Mutations in a helical minibinder against a Serratia nuclear transport factor 2 family protein

The surface covered by the binder lay mainly on helices near the N terminus of the target, a nuclear transport factor 2 family protein from Serratia. It combined small nonpolar side chains with scattered acidic ones and was bordered by polar loops. Nothing was tested in the laboratory: the structures and all effects on binding were computed predictions.

Target sequence: MVLNDNSYHQGKSDTAWETAFEAQSEEAFSVCLAENVVLEAAAITKPIQGRKNVEITMATASKLYSSLAFTSRDMLKNKIVLQWRAVIKNQINLAGVTILTTRDDGLIEKIGIYHSPLNALLEFSKEMGYRTKDALGENYFHRD

Starting binder sequence: MSILERRLEVLQRMAAEETDPQTRPVILGGIGKVQEAIELVASGRLSPEEIREIRRETARAAVLVILDARRRAQQ

Computed backbone of the complex, before any changes:
């Protein structure tokens, strides 16, 4: 079996998660997630549980960034640690760390997302709450 | 359900709902590639490391198909 180009032979890292941010779609995130995935994050007041809720949240977040750049990807056993920088509303700089915990079959079962600095985090969280409340059935995010 | 089987399920659902004649073949092509990967893994001829690599690369390829399909729908 040959998948394409040189990726197989060079041992390149899996970038499906990062590419899903480019796709900005529930389907792109959904293909990465275990059915019982749990999302924990600095931006949320309680965990978001389940593949459907998490894919909605991630797709919404991906559309909120004016720009997003992943700056590192490190692997430790069943964890992938991503560092990134972003801009929201074309002018607010944001940065963070995402920790993906994977099952043996490669599906993500836990996501941790930790933003900085505080003012940008609060603005991001407030906007996420407005955008996701109806789809998630309640507000998981910051309110003023 | 494994990552390959999950990706097949999602792509199959997308294909069933897709009506655009330029987009649907892209999704069907992705389905074919995932099916080939599943068969190769099931053949029993690959080492555990080769299986992990195929799962990883097929995962990335599936997300690229979804990205391509979404971009075409926006045109």
């Amino acid at each position: 079996m040959v998948l394409n180009d040189n990726s197989y032979h060079q041992g390149k890292s899996d970038t499906a998660w990062e590419t899903a941010f480019e796709a900005q779609s529930e389907e792109a995130f959904s293909v990465c997630l275990a059915e019982n995935v749990v999302l924990e994050a600095a931006a949320i007041t309680k965990p978001i549980q389940g593949r459907k809720n998490v894919e909605i949240t991630m797709a919404t977040a991906s559309k909120l960034y004016s720009s997003l750049a992943f700056t590192s990807r490190d692997m430790l056993k069943n964890k992938i640690v991503l560092q990134w920088r972003a801009v929201i509303k074309n002018q607010i700089n944001l940065a963070g760390v995402t920790i993906l915990t994977t099952r043996d079959d490669g599906l993500i079962e836990k996501i941790g997302i930790y933003h900085s600095p505080l003012n940008a985090l609060l603005e991001f969280s407030k906007e996420m709450g407005y955008r996701t409340k109806d789809a998630l059935g309640e507000n998981y995010f910051h309110r003023d | 359900m494994s990552i390959l089987e999950r990706r097949l399920e999602v792509l199959q659902r997308m294909a069933a709902e897709e009506t655009d004649p330029q987009t649907r073949p892209v999704i069907l092509g992705g389905i074919g590639k995932v099916q080939e990967a599943i068969e190769l893994v099931a053949s029993g001829r690959l080492s555990p490391e080769e299986i992990r690599e195929i799962r990883r690369e097929t995962a990335r390829a599936a997300v690229l198909v979804i990205l391509d399909a979404r971009r075409r729908a926006q045109q």

The 75-residue binder presented its first and third helices to the target. Helix 1 lay against target Glu27, Ser30, Val31 and Leu107. Helix 3 ran from target Asp14 across Ala16, Thr19 and Ala28 to Glu22 and Ala23. Each mutant was made from the best design so far, initially the starting binder, and compared with it.

The first mutant, E53Y+E57D, altered helix 3, where Glu53 only grazed target Lys12 and Glu57 had no stable partner. The pair was predicted to be deleterious. The binder could not be placed with confidence, and the sparse original contacts did not explain why. Aspartate favors helices less than glutamate does, which may have contributed.

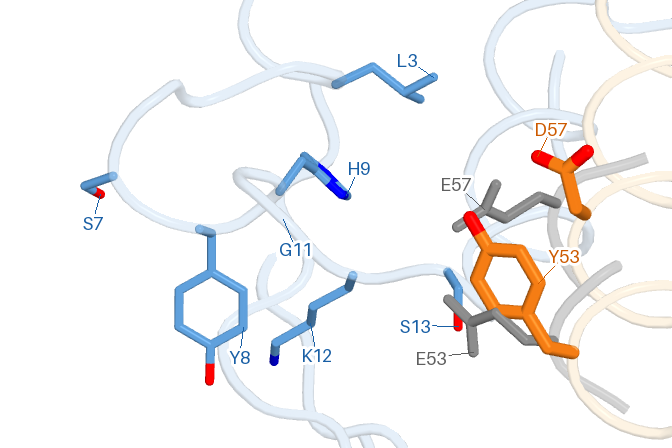
Close-up of E53Y+E57D near target His9, Gly11, Lys12 and Ser13, with old side chains in gray, new ones in orange and target residues in blue. Throughout, dashed lines are the polar contacts of just the one model drawn; some don't hold up in repeat predictions, and the text doesn't count them.

E50K+A59P changed Glu50, which made no lasting contact with the target, and Ala59, which lightly touched target Asp14 and Ala16. A deleterious effect was predicted, with no reliable binding arrangement. Proline lacks the amide hydrogen that a helix needs for its backbone hydrogen bonds, so distortion of helix 3 was a plausible cause, although the charge reversal could also have mattered.

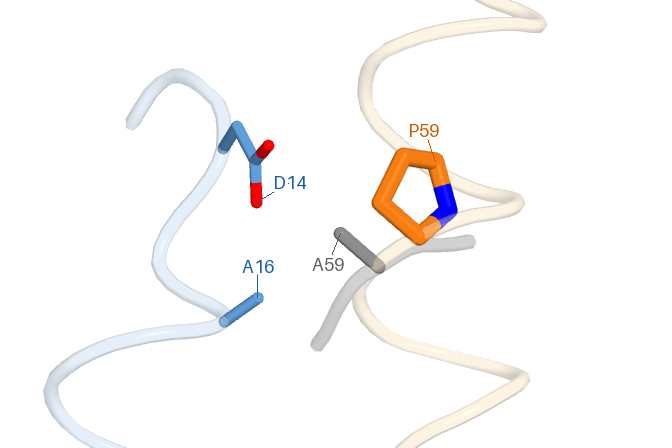
The A59P site with target Asp14 and Ala16.

In M14R+L64F, the replaced residues were Met14 of helix 1, which rested against target Glu27, and Leu64 of helix 3, which brushed target Thr19. This mutant was predicted to be deleterious, and its position on the target was uncertain. Arginine might in principle have paired with Glu27, but any such gain was perhaps outweighed by the loss of methionine packing or the added bulk at position 64.

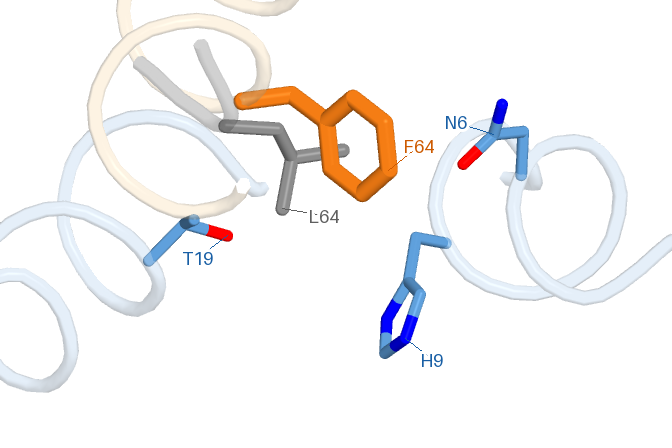
The L64F site with target Asn6, His9 and Thr19.

R55Q+R56I removed neighboring positive charges from helix 3. Arg55 had skimmed target Asp104 and Asp105, and Arg56 had leaned on target Asp14. The combination was predicted to be neutral and was not retained. Gln55 found no regular partner, while Ile56 lay along target Lys12, Ser13 and Asp14. Despite the nearby aspartates, neither charge appeared essential.

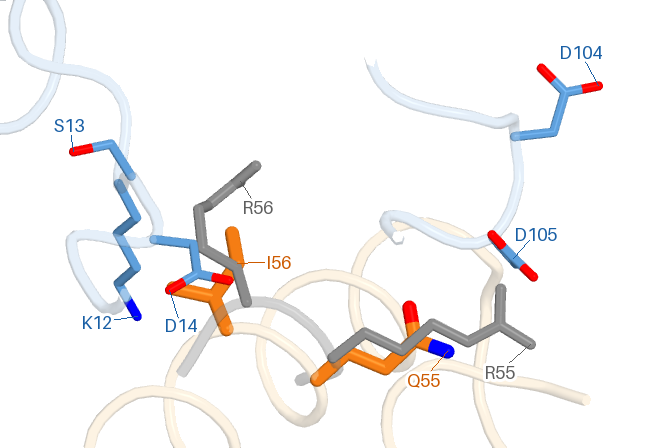
R55Q+R56I with target Lys12, Ser13, Asp14, Asp104 and Asp105.

S2D+I31V involved Ser2, in marginal contact with target Asp105 and Leu107, and Ile31, a helix 2 residue with no steady target contact. Predicted to be beneficial, this mutant became the best design so far. Asp2 only grazed Asp105 and Val31 of the binder remained off the interface, but binder Arg55 now settled against Asp105. These small changes gave no clear explanation. Aspartate often stabilizes the start of a helix, though its effect was not separated from that of I31V.

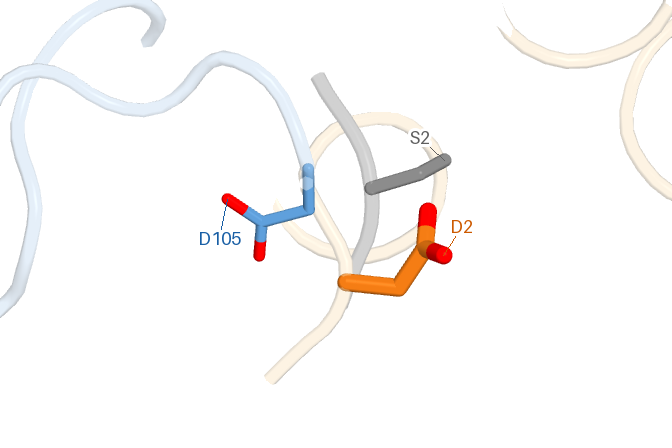
The S2D site with target Asp105.

R56Y+I66V replaced Arg56, still against target Asp14, and Ile66, which covered target Glu27, Ala28 and Val31. The prediction was neutral, and the mutations were set aside. Tyr56 extended over target Lys12, Ser13 and Asp14, whereas the shorter Val66 no longer reached Val31. The binder shifted: its Met1 and Ile3 gained backbone hydrogen bonds with target Arg103 and Asp105, and its Arg7 formed a salt bridge with Asp14. Its Arg55 and Val63 lost contact with target Asp105 and Ala20, respectively, so gains and losses may have canceled.

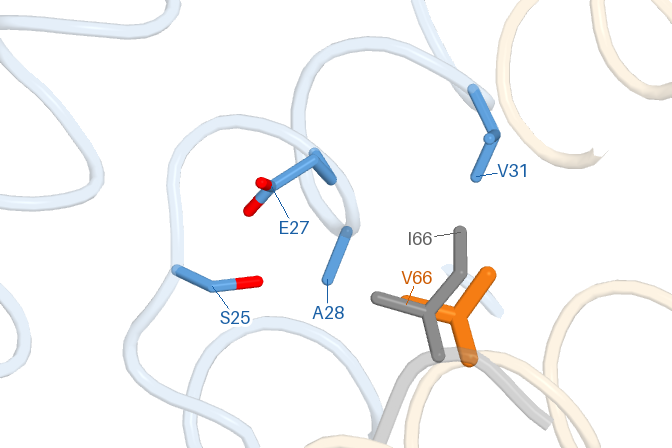
The I66V site with target Ser25, Glu27, Ala28 and Val31.

R6K+R7F altered adjacent arginines in helix 1. Arg6 hydrogen-bonded to target Ser30 and lay against the similarly charged target Arg51, while Arg7 rested on target Val31. The change was predicted to be strongly deleterious, and no dependable complex emerged. Lysine kept a positive charge at the position facing Arg51, and phenylalanine replaced a flexible hydrogen-bond donor with a rigid ring. Either might have hindered the seating of helix 1.

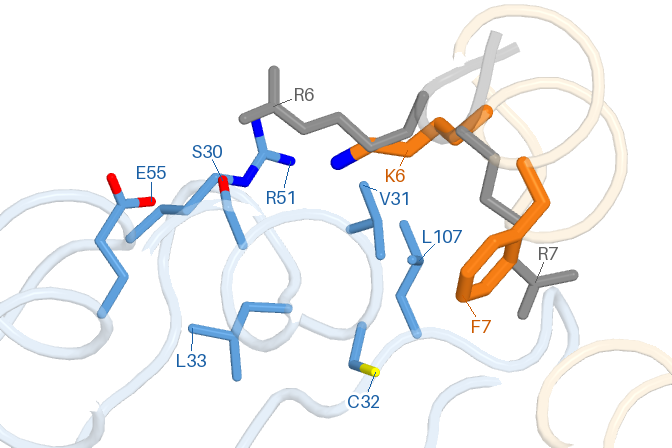
R6K+R7F with target Ser30, Val31, Arg51 and Leu107.

R6F+R60Y changed Arg6, with the same contacts to target Ser30 and Arg51, together with Arg60, which hydrogen-bonded to target His9, Thr15 and Thr19. This pair was predicted to be strongly beneficial and was carried forward. Phe6 lay against Ser30 and Arg51, and Tyr60 against target Thr15 and Ala16. Binder Arg7 gained a hydrogen bond to the backbone of target Val31, and binder Arg52 reached target Asp104. Binder Val63 exchanged target Ala16 for Ala28, and Arg56 left target Asp14. Phenylalanine probably relieved repulsion from Arg51 while offering a face that suits a guanidinium group, and tyrosine supplied a broad packing surface. Their individual contributions were unresolved.

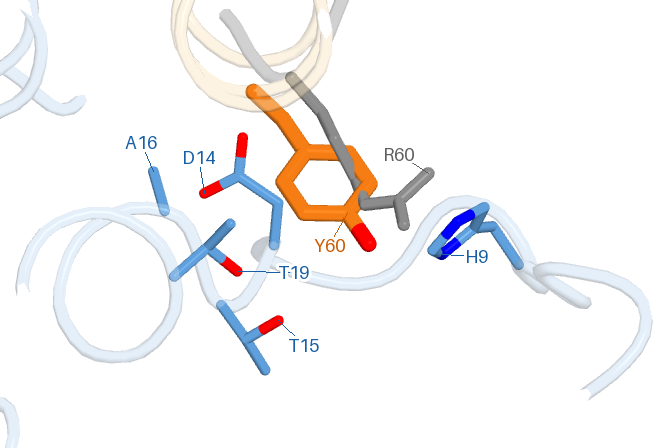
The R60Y site with target His9, Thr15, Ala16 and Thr19.

E57D+A62G shortened Glu57, which had no consistent target partner, and Ala62, which touched target Val31. A strongly deleterious effect was predicted. The binder's placement was too uncertain to assign new contacts. Glycine removed the methyl group facing Val31, and both substitutions lowered helix propensity, so helix 3 may have been weakened.

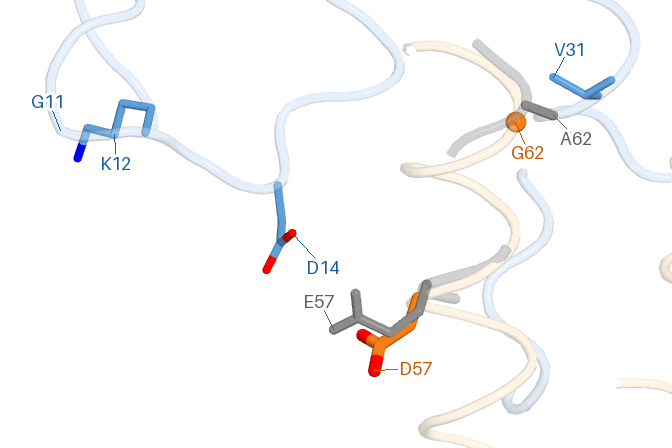
E57D+A62G with target Gly11, Lys12, Asp14 and Val31.

R56H+A62I again changed Ala62, beside target Val31, along with Arg56, which now hydrogen-bonded to the backbone of target Asp104 and contacted Asp105. It was predicted to be strongly deleterious. His56 touched target Gly106 instead, and Ile62 met Val31 while binder Ile66 lost its contact there. Since position 56 had tolerated other residues, crowding by the branched Ile62 seemed the likelier cause, although the lost hydrogen bond could not be excluded.

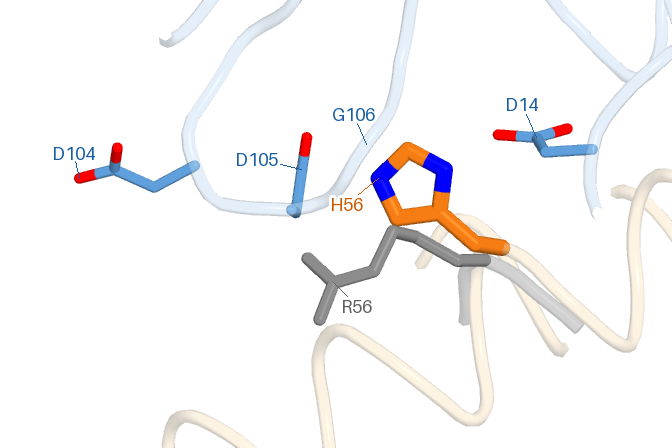
The R56H site with target Asp14, Asp104, Asp105 and Gly106.

The single mutation I3Y replaced a helix 1 isoleucine that sat on target Leu107. On its own, it was predicted to be strongly deleterious. Tyr3 contacted both Asp105 and Leu107 of the target, but binder Val63 lost target Ala28. The ring was probably too large for this site and disturbed the fit of helix 3 as well.

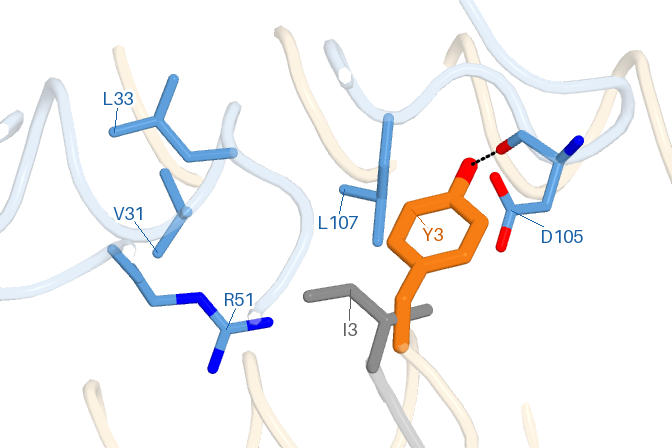
I3Y with target Val31, Leu33, Arg51, Asp105 and Leu107.

E53Y+V63L combined a change at Glu53, then without a stable target contact, with one at Val63, which nestled among target Thr19, Ala20 and Ala28. The predicted effect was strongly deleterious. Tyr53 found no partner, Leu63 touched only target Ala16, and binder Arg52 lost target Asp104. Leucine apparently fitted the shallow patch less well than valine, but E53Y had also appeared in an earlier deleterious mutant and may have shared responsibility.

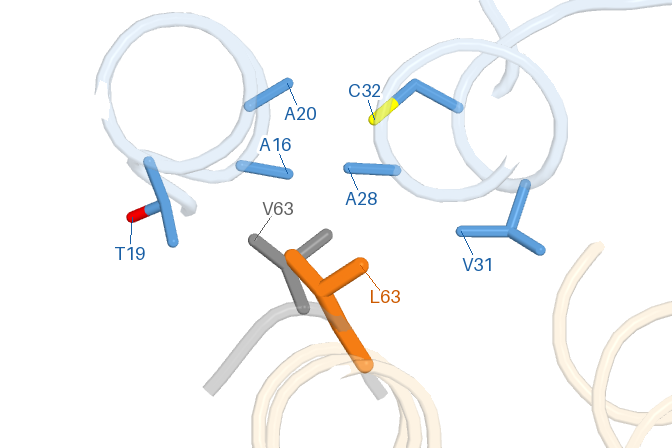
The V63L site with target Ala16, Thr19, Ala20 and Ala28.

D68E lengthened an acidic side chain of helix 3 that made no sustained contact with the target. It was predicted to be beneficial and was kept. Glu68 likewise stayed clear of the target, so contacts did not account for the gain. The greater helix propensity of glutamate may have steadied the segment bearing binder Leu67, Arg70 and Arg71.

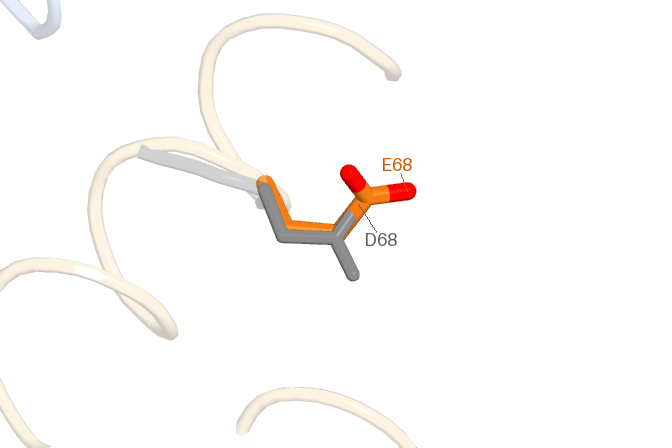
Close-up of D68E, with no target residue near enough to be drawn.

I3V+V65A trimmed Ile3, on target Leu107, and Val65, which had no regular target contact. The pair was predicted to be beneficial and became the best design so far. Val3 kept Leu107 and also met target Asp105, while Ala65 remained off the interface. Binder Tyr60 gained target Thr19. Binder Arg56 regained target Asp14 and gave up its hydrogen bond to Asp104, and binder Arg52 left Asp104 and Asp105. Tyr3 had also touched Asp105, so that contact alone was an unlikely explanation. A compact residue at position 3, a helix-favoring alanine at 65, or both may have helped.

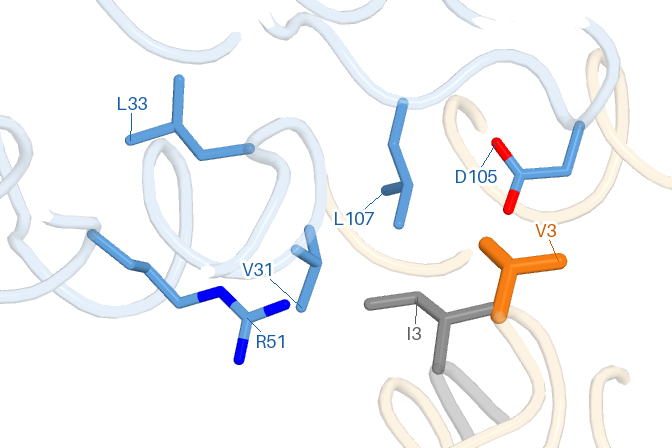
The I3V site with target Val31, Leu33, Arg51, Asp105 and Leu107.

A59W+R71Y placed aromatic residues at Ala59, which just reached target Ala16, and Arg71, which formed a salt bridge with target Glu22. This was predicted to be strongly deleterious, and the complex could not be modeled reliably. Tryptophan may have been too bulky to fit between helix 3 and the target, and tyrosine could not supply the charge for the salt bridge.

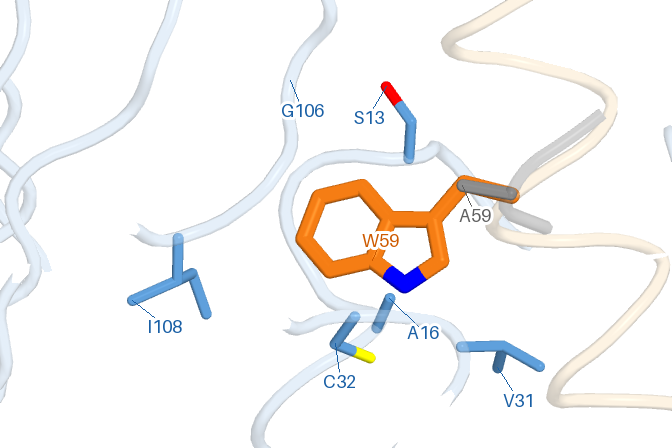
The A59W site with target Ser13, Ala16, Val31, Cys32, Gly106 and Ile108.

R7K+Y60K changed Arg7, which rested on target Val31 and hydrogen-bonded to its backbone, and Tyr60, which by now hydrogen-bonded to the backbone of target Gly11 and covered Gly11, Lys12, Ser13 and Thr19. The mutant was predicted to be strongly deleterious. Lys7 kept the hydrogen bond but lost the packing, and Lys60 merely grazed target Gly11, Asp14 and Ala16. Binder Arg56 and Val63 lost target Asp14 and Ala28, respectively. Binder Phe6 and Ile66 gained contact with Val31, and Leu67 with Thr19, but this evidently did not compensate. The slender lysines probably could not replace the flat surfaces of the aromatic and guanidinium groups.

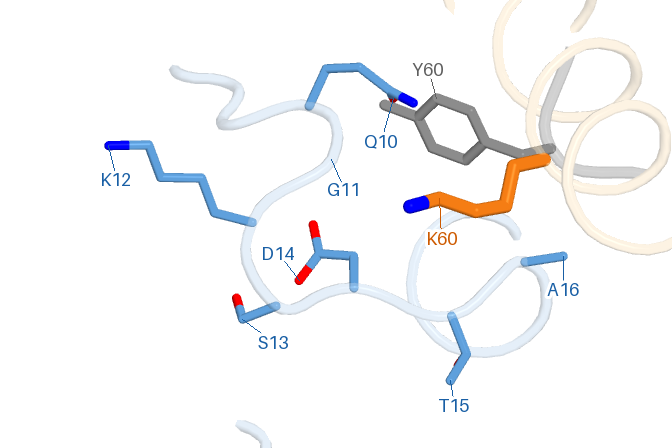
The Y60K site with the target segment from Gln10 to Ala16.

The best design overall carried S2D+I3V+R6F+I31V+R60Y+V65A+D68E. It was predicted to be a large improvement over the starting binder, and its interface was modeled with confidence.

Final binder sequence: MDVLEFRLEVLQRMAAEETDPQTRPVILGGVGKVQEAIELVASGRLSPEEIREIRRETAYAAVLAILEARRRAQQ

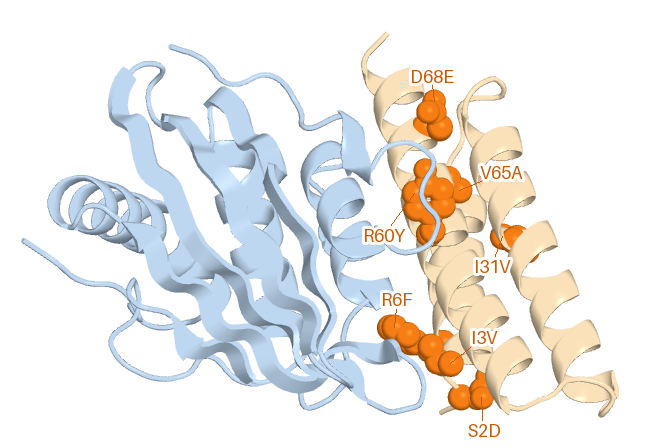
The whole final complex, with the target in pale blue, the binder in pale orange and side chains that differ from the start as orange spheres.

On helix 1, the predictions favored a compact aliphatic residue at position 3 against target Leu107, an uncharged aromatic at 6 against target Ser30 and Arg51, and arginine at 7 on target Val31. Binder Val10 and Met14 completed this face over target Glu27. On helix 3, they favored tyrosine at 60 along the target loop from Gly11 to Ser13, valine at 63 on the alanine-rich patch, and alanine at 59 and 62. Binder Ile66 and Leu67 extended the packing over target Ala28 and Ala23, Arg70 hydrogen-bonded to the Ala23 backbone, and Arg71 paired with target Glu22. Positions 55 and 56 appeared more tolerant, and helix-favoring residues seemed useful away from the interface.

The predictions argued against a large ring at binder position 3, added bulk at 59, 62 or 63, proline or glycine within helix 3, lysine at 7 or 60, and a positive charge facing target Arg51. Only I3Y and D68E were examined alone, so the other preferences were inferred from paired mutations or from modeled contacts.